How does a protein grip a surface where charged and polar side chains lie among greasy ones, across helices, strands and loops? Any polar group it covers loses water and needs a new partner, while nonpolar patches call for a matching shape. This is the problem that Phage XkdN-like protein from Veillonella poses for a 125-residue nanobody.

Target sequence: MSISINELIAKREEINARKAQKLTIETSIGEVVAKKPTASIMAEALGLESNNDQYVVYNCIIEPNLKDKELQQAYECVEPMDIVDKVFDVGEVKAVSTVLIESVGAGKKLNHAIIGEAKK

Starting nanobody: DVQLVESGGGLVQPGGSLRLSCAASGRTLSKFATGWFRQAPGKAREFVVAISRLVKLQDAVSLEGRFTISRDNAKNTVYLQINSLRPEDTAVYYCASGMSTSVSSMAYPEDYEYWGQGTLVTVSS

In silico complex, binder last:
């Protein structure tokens, strides 16, 4: 039933590889490459009063580099994160953010059992 | 009745390339997740790459761009392009189709409903 410590140690490279997976997402500007959100990115996004989706997208997209200063100047960004709403279509930011959040299991329904009940 | 048929496997030399095909009937692949998995002799089936409507998920081991997934909607077929083949890529390659509720589910065999019978790729050592 439960995994042993030795089994978990043996799985460490598999687990680390899964966390390092990258995504290619088809968007209105073409294919973009993203990393999975870290726990820090998720925690910070949840603490924001607004622009949570923009925060996730800004910090997770690695190609194209949305942090490029020349790019941000060309789109007349006041704050660096402004670039997200300038290049992606309305509603697309939410869709991309959702893909990223779901890639780390947020919103996934997990099976469970109460200890002492036989459920099969 | 959903059927998936893999083809394109064979014997290749190291450094070579292969394109595997997964032709589907009974399901429109563009509306579902399609994954490629592989199983070397004596090993567990492992995730290679997957595609959904707008998203491709790759295993970190293939960060060098050696495995590329694509879909031809008109032919209802998903492809796996394997470049720079190495002896450790020798395996039976399976395609699978399932309803994915998240990107993280696309890497798990348990989340796939239908499986092809596999196509063997052998890379000479």
């Amino acid at each position: 039933m439960s995994i042993s410590i030795n089994e978990l140690i043996a799985k460490r490279e598999e687990i680390n590889a899964r966390k390092a997976q990258k995504l290619t997402i088809e968007t209105s500007i073409g294919e973009v490459v993203a990393k999975k959100p870290t726990a820090s990115i998720m925690a910070e996004a949840l603490g924001l009063e607004s622009n949570n989706d923009q925060y996730v997208v800004y910090n997770c997209i690695i190609e194209p580099n949305l942090k490029d200063k020349e790019l941000q100047q060309a789109y007349e960004c006041v704050e660096p994160m402004d670039i997200v709403d300038k290049v992606f279509d309305v509603g697309e930011v939410k869709a991309v953010s959702t893909v990223l959040i779901e890639s780390v299991g947020a919103g996934k329904k997990l099976n469970h059992a109460i200890i002492g009940e036989a459920k099969k | 009745d959903v059927q998936l048929v893999e083809s394109g496997g064979g014997l290749v030399q190291p450094g070579g390339s292969l394109r595997l095909s997964c032709a589907a009937s009974g399901r429109t692949l563009s509306k579902f997740a399609t994954g490629w998995f592989r199983q070397a002799p004596g090993k567990a089936r492992e995730f290679v790459v997957a595609i959904s409507r707008l998203v491709k998920l790759q295993d970190a081991v293939s960060l060098e761009g050696r495995f590329t997934i694509s879909r031809d909607n008109a032919k209802n077929t998903v492809y796996l392009q394997i470049n720079s083949l190495r002896p450790e890529d020798t395996a039976v390659y399976y395609c699978a189709s399932g309803m994915s509720t998240s990107v993280s589910s696309m890497a798990y065999p348990e989340d796939y409903e239908y499986w092809g019978q596999g196509t063997l790729v052998t890379v000479s050592s």

All structures here are computed, and the effects on binding are estimates drawn from them that no experiment has tested. Numbering runs sequentially along each chain rather than following an antibody scheme. Substitutions are always in the nanobody, and each variant is compared with the parent sequence, the best design up to that point.

What does L54->M/K56->S do in the CDR2 loop?

Result: Predicted affinity falls. In the parent sequence, L54 and K56 form backbone hydrogen bonds with target E26 and T24, and K56 makes a salt bridge with target E31. The variant has no reliable bound structure. Serine cannot supply that salt bridge, a possible cause, although methionine may contribute too.

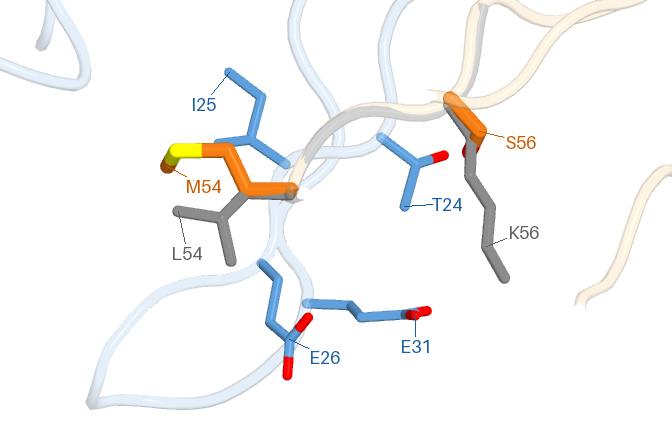
L54->M/K56->S near target T24, E26 and E31, with old side chains gray, new ones orange and target residues blue. In every panel, a dashed line is a polar contact in that particular model; only those that persist from model to model count as bonds in the text.

How does L57->T/Y108->E, spanning CDR2 and CDR3, fare?

Result: The calculation disfavors it. L57 rests against target Q21 and L23, and Y108 against target R18. The variant's placement is uncertain, so there is no evidence that glutamate pairs with the arginine. Both substitutions remove nonpolar surface, which may explain the result.

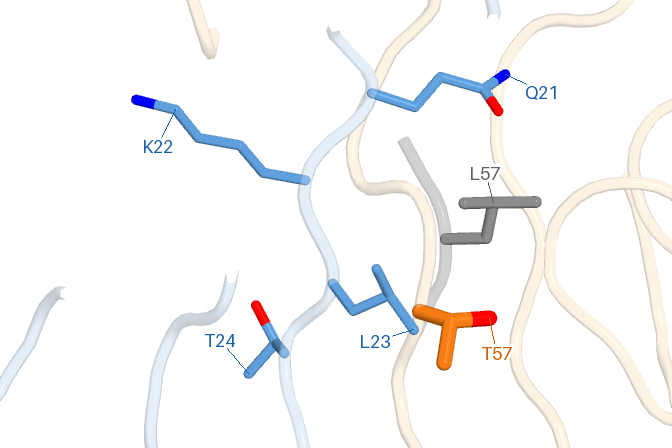
L57->T near target Q21, K22, L23 and T24, with the variant laid onto the parent's pose.

What follows from S104->Y/S105->A in CDR3?

Result: Predicted binding is essentially unchanged. S104 only grazes the target, whereas tyrosine lies against target S103, V104, G105 and K108. Neither residue at 105 makes a stable contact. More contact need not mean a better design, and the parent sequence stays.

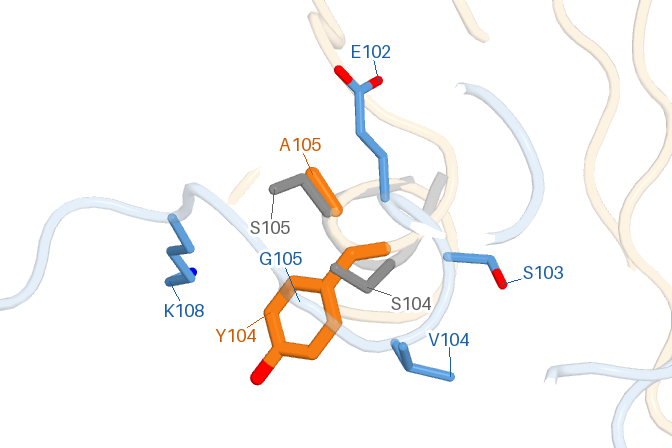
S104->Y/S105->A beside target E102, S103, V104, G105 and K108.

Where does L57->I/S102->E lead?

Result: It is expected to reduce affinity, and no dependable pose emerges. Isoleucine branches closer to the backbone than leucine and may fit differently against target Q21 and L23. Binder S102 brushes target E102, so glutamate there could also bring like charges together.

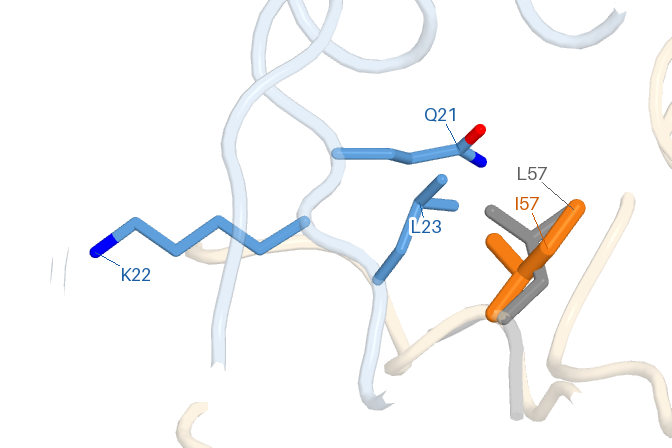
L57->I beside target Q21, K22 and L23.

What is the effect of K56->I/V103->I?

Result: Predicted binding is weaker, with the complex poorly defined. Isoleucine at 56 cannot form lysine's salt bridge to target E31, and the larger residue at 103 might crowd target L23 and S103, where valine sits. Either could be responsible.

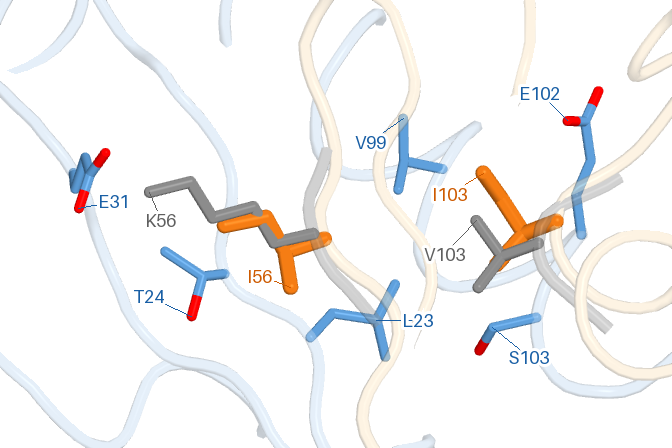
K56->I/V103->I with target L23, T24, E31, V99, E102 and S103.

How does the interface respond to D59->L/Y108->W?

Result: The pair is predicted to impair binding. D59 has only a glancing contact with target Q21, while Y108 lies against target R18. Without a trustworthy pose for the variant, the contacts cannot say which substitution matters.

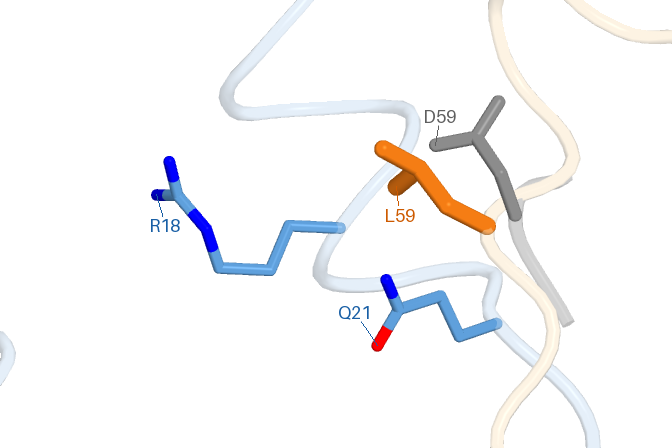
D59->L near target R18 and Q21.

What does S105->Y do on its own?

Result: Predicted affinity rises. Serine has no lasting contact, but tyrosine packs against target K108 and hydrogen-bonds to the backbone of target K109. Binder S104 now leans on K108 too. A ring with a hydroxyl plausibly suits this loop, covering lysine's hydrocarbon stem while offering a polar partner. This variant becomes the parent sequence.

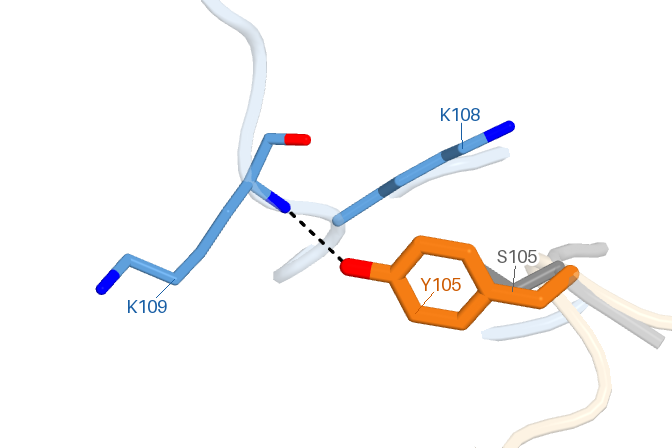
S105->Y beside target K108 and K109.

What happens with Y105->P/Y108->Q?

Result: Predicted affinity falls sharply, and the nanobody has no convincing placement. The pair removes the rings that lie against target K108 and R18, along with the side chain that reaches toward target K109. Proline may also distort CDR3.

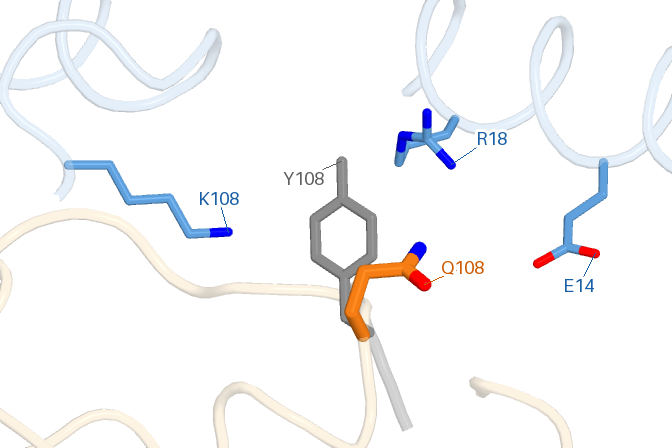
Y108->Q near target E14, R18 and K108.

What does a change of charge, L54->K, bring to CDR2?

Result: It is expected to enhance affinity and is carried forward. Leucine and lysine both pack against target E26 and share a backbone hydrogen bond with it, so the contacts do not explain the gain. Attraction to the glutamate is a reasonable inference, though no salt bridge appears.

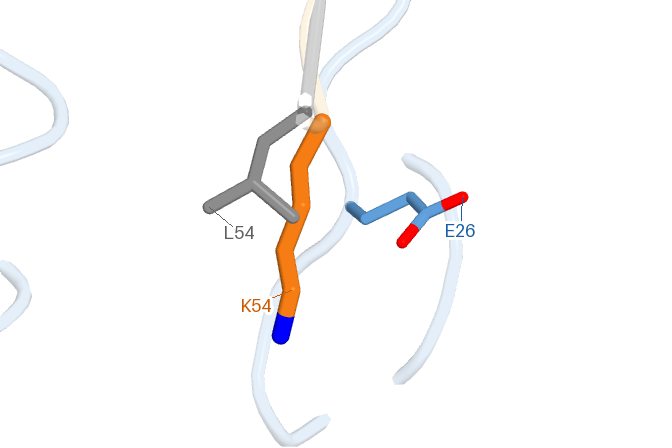
L54->K beside target E26.

How does S104->T/Y108->W compare?

Result: Predicted binding is weaker. In the current parent, S104 hydrogen-bonds to the backbone of target E102 and A106, and its own backbone bonds to target K108. Threonine keeps the E102 bond and the packing on K108 but loses the other bonds. Tryptophan still lies on target R18. This points toward position 104, without clearing tryptophan.

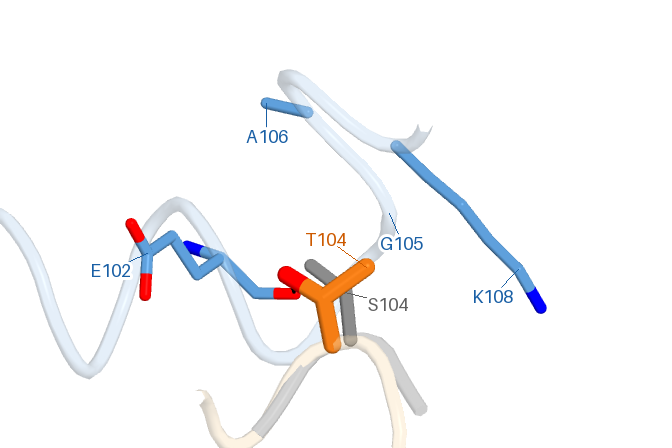
S104->T among target E102, G105, A106 and K108.

What comes of placing two aromatics in CDR2 with L57->W/D59->Y?

Result: The calculation strongly disfavors the variant and finds no reliable pose. Tryptophan may be too bulky for leucine's place against target Q21 and L23. Tyrosine adds further bulk where D59 only skims target A17 and Q21.

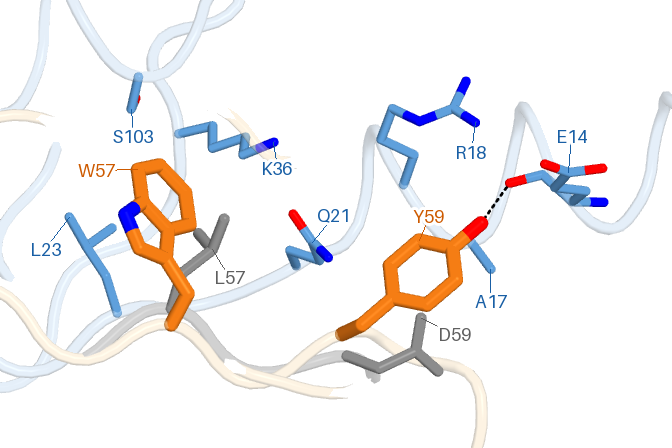
L57->W/D59->Y with target E14, A17, R18, Q21, L23, K36 and S103.

What about L57->D alone?

Result: It is predicted to impair binding severely, leaving the bound arrangement uncertain. Here the effect belongs to position 57. Aspartate replaces the nonpolar surface against target Q21 and L23 with a charge that is probably costly to bury.

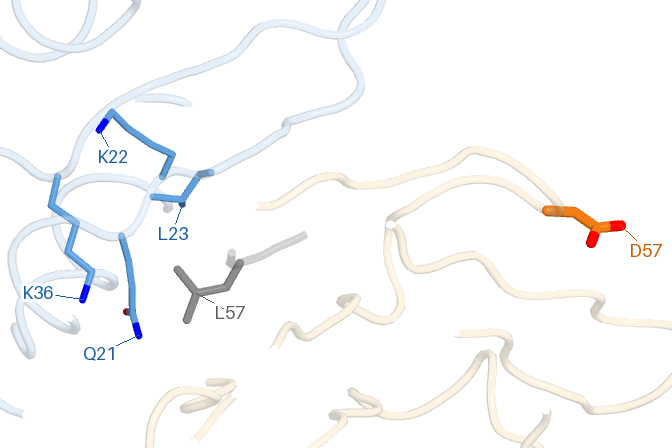
L57->D near target Q21, K22, L23 and K36, with the variant laid onto the parent's pose.

How does Y108->K/E110->I play out in CDR3?

Result: Predicted binding is much weaker, and no pose can be trusted. Lysine would put a positive charge where tyrosine meets target R18, inviting repulsion. E110 has no persistent target contact, but replacing it could affect the loop indirectly.

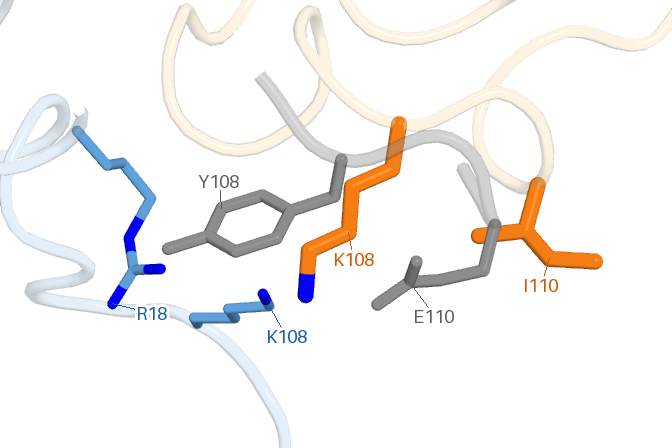
Y108->K/E110->I near target R18 and K108.

What does R53->G/K56->R do?

Result: The calculation favors it, making it the new parent sequence. In the preceding parent's model, K56 retains only its backbone bond with target T24. Arginine keeps that bond, packs against T24 and forms a salt bridge with target E31, perhaps helped by its reach. Neither residue at 53 holds the target steadily, though glycine could contribute through loop shape.

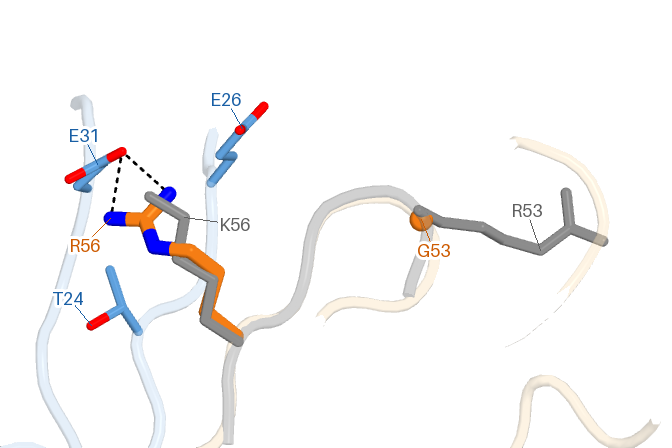
R53->G/K56->R near target T24, E26 and E31.

What is the outcome of introducing two serines, Q58->S/A107->S?

Result: The pair is predicted to improve binding, and both are kept. Position 58 maintains its backbone hydrogen bond with target K22. A107 only brushes target R18 and Q21, whereas S107 bonds to R18 through its backbone. The serines may help the backbone settle, but their shares cannot be separated.

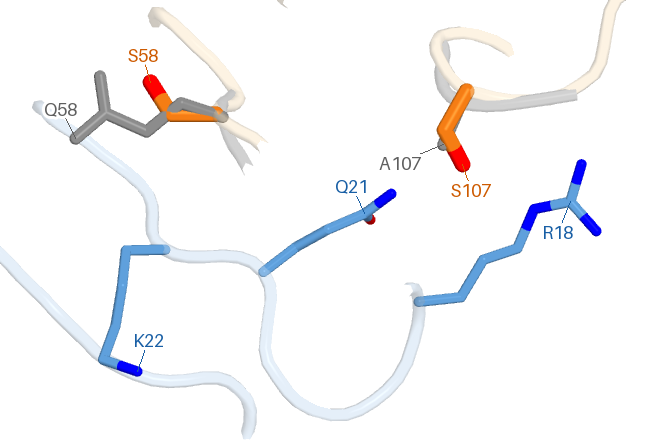
Q58->S/A107->S beside target R18, Q21 and K22.

What happens when D111->E lengthens a CDR3 acid by one carbon?

Result: Predicted affinity falls. Aspartate forms a salt bridge with target K108, which glutamate scarcely contacts. Framework residue F47 also loses its packing on target Q21. The charge is the same, so geometry is the likely cause.

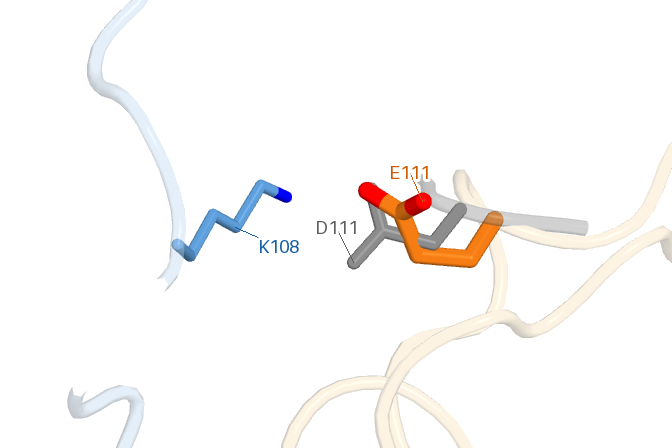
D111->E beside target K108.

And what does S107->F do?

Result: It is expected to reduce affinity. Phenylalanine packs against target R18, Q21, K36 and S103. Elsewhere, V55 gains packing on target L23, while S58 and Y108 gain hydrogen bonds to target Q21 and R18. Yet the backbone bond from 107 to R18 disappears, as does F47's contact with Q21. The ring may shift the interface unfavorably, though the contacts alone do not settle this.

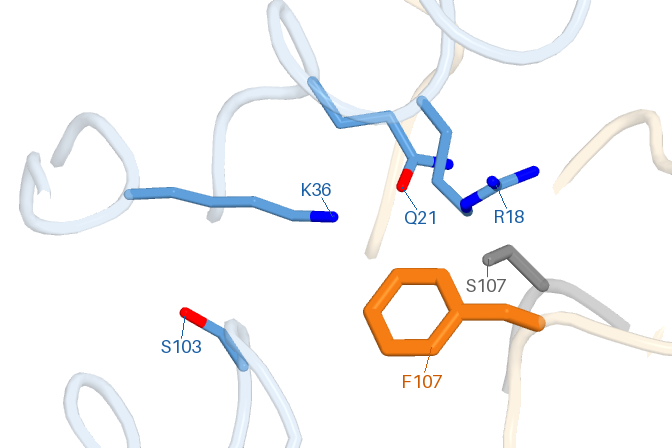
S107->F among target R18, Q21, K36 and S103.

The best design overall carries R53->G/L54->K/K56->R/Q58->S/S105->Y/A107->S. Its predicted binding is far stronger than that of the starting nanobody, and its interface is modeled with confidence.

Final nanobody: DVQLVESGGGLVQPGGSLRLSCAASGRTLSKFATGWFRQAPGKAREFVVAISGKVRLSDAVSLEGRFTISRDNAKNTVYLQINSLRPEDTAVYYCASGMSTSVSYMSYPEDYEYWGQGTLVTVSS

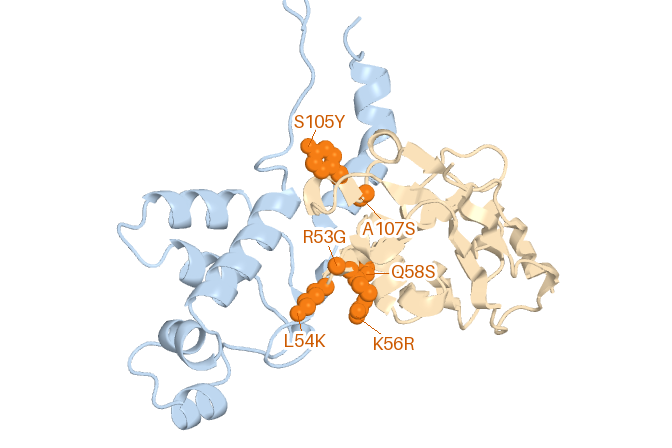
The final complex, with the target pale blue, the binder pale orange and side chains that differ from the start shown as orange spheres.

What, then, does this target want? Along its strand, the predictions favor a CDR2 that pairs backbone to backbone, with binder K54, R56 and S58 meeting target E26, T24 and K22. Long, positive side chains at 54 and 56 suit the acidic E26 and E31. Nonpolar packing accompanies this pairing: binder L57 on target Q21 and L23, V55 on target I25 and V99, and V103 on target V99, E102 and S103. Framework F47 and L63 add contacts with target Q21 and K22.

In CDR3, the predictions favor tyrosine at 105 against target K108 and K109, and the short acid D111 paired with K108. Small polar residues are retained around them, with binder S102 and S104 bonding to target E102, and S107 to target R18. Y108 also covers R18, and every variant replacing it is disfavored, although always alongside another substitution.

The clearest things to avoid, by these predictions, are aspartate at 57, glutamate at 111 and phenylalanine at 107. Paired substitutions also suggest caution about any other replacement of L57 or about removing the positive charge at 56. Extra bulk is favored where it finds a suitable partner, as at 105, but added contacts alone do not guarantee stronger predicted binding.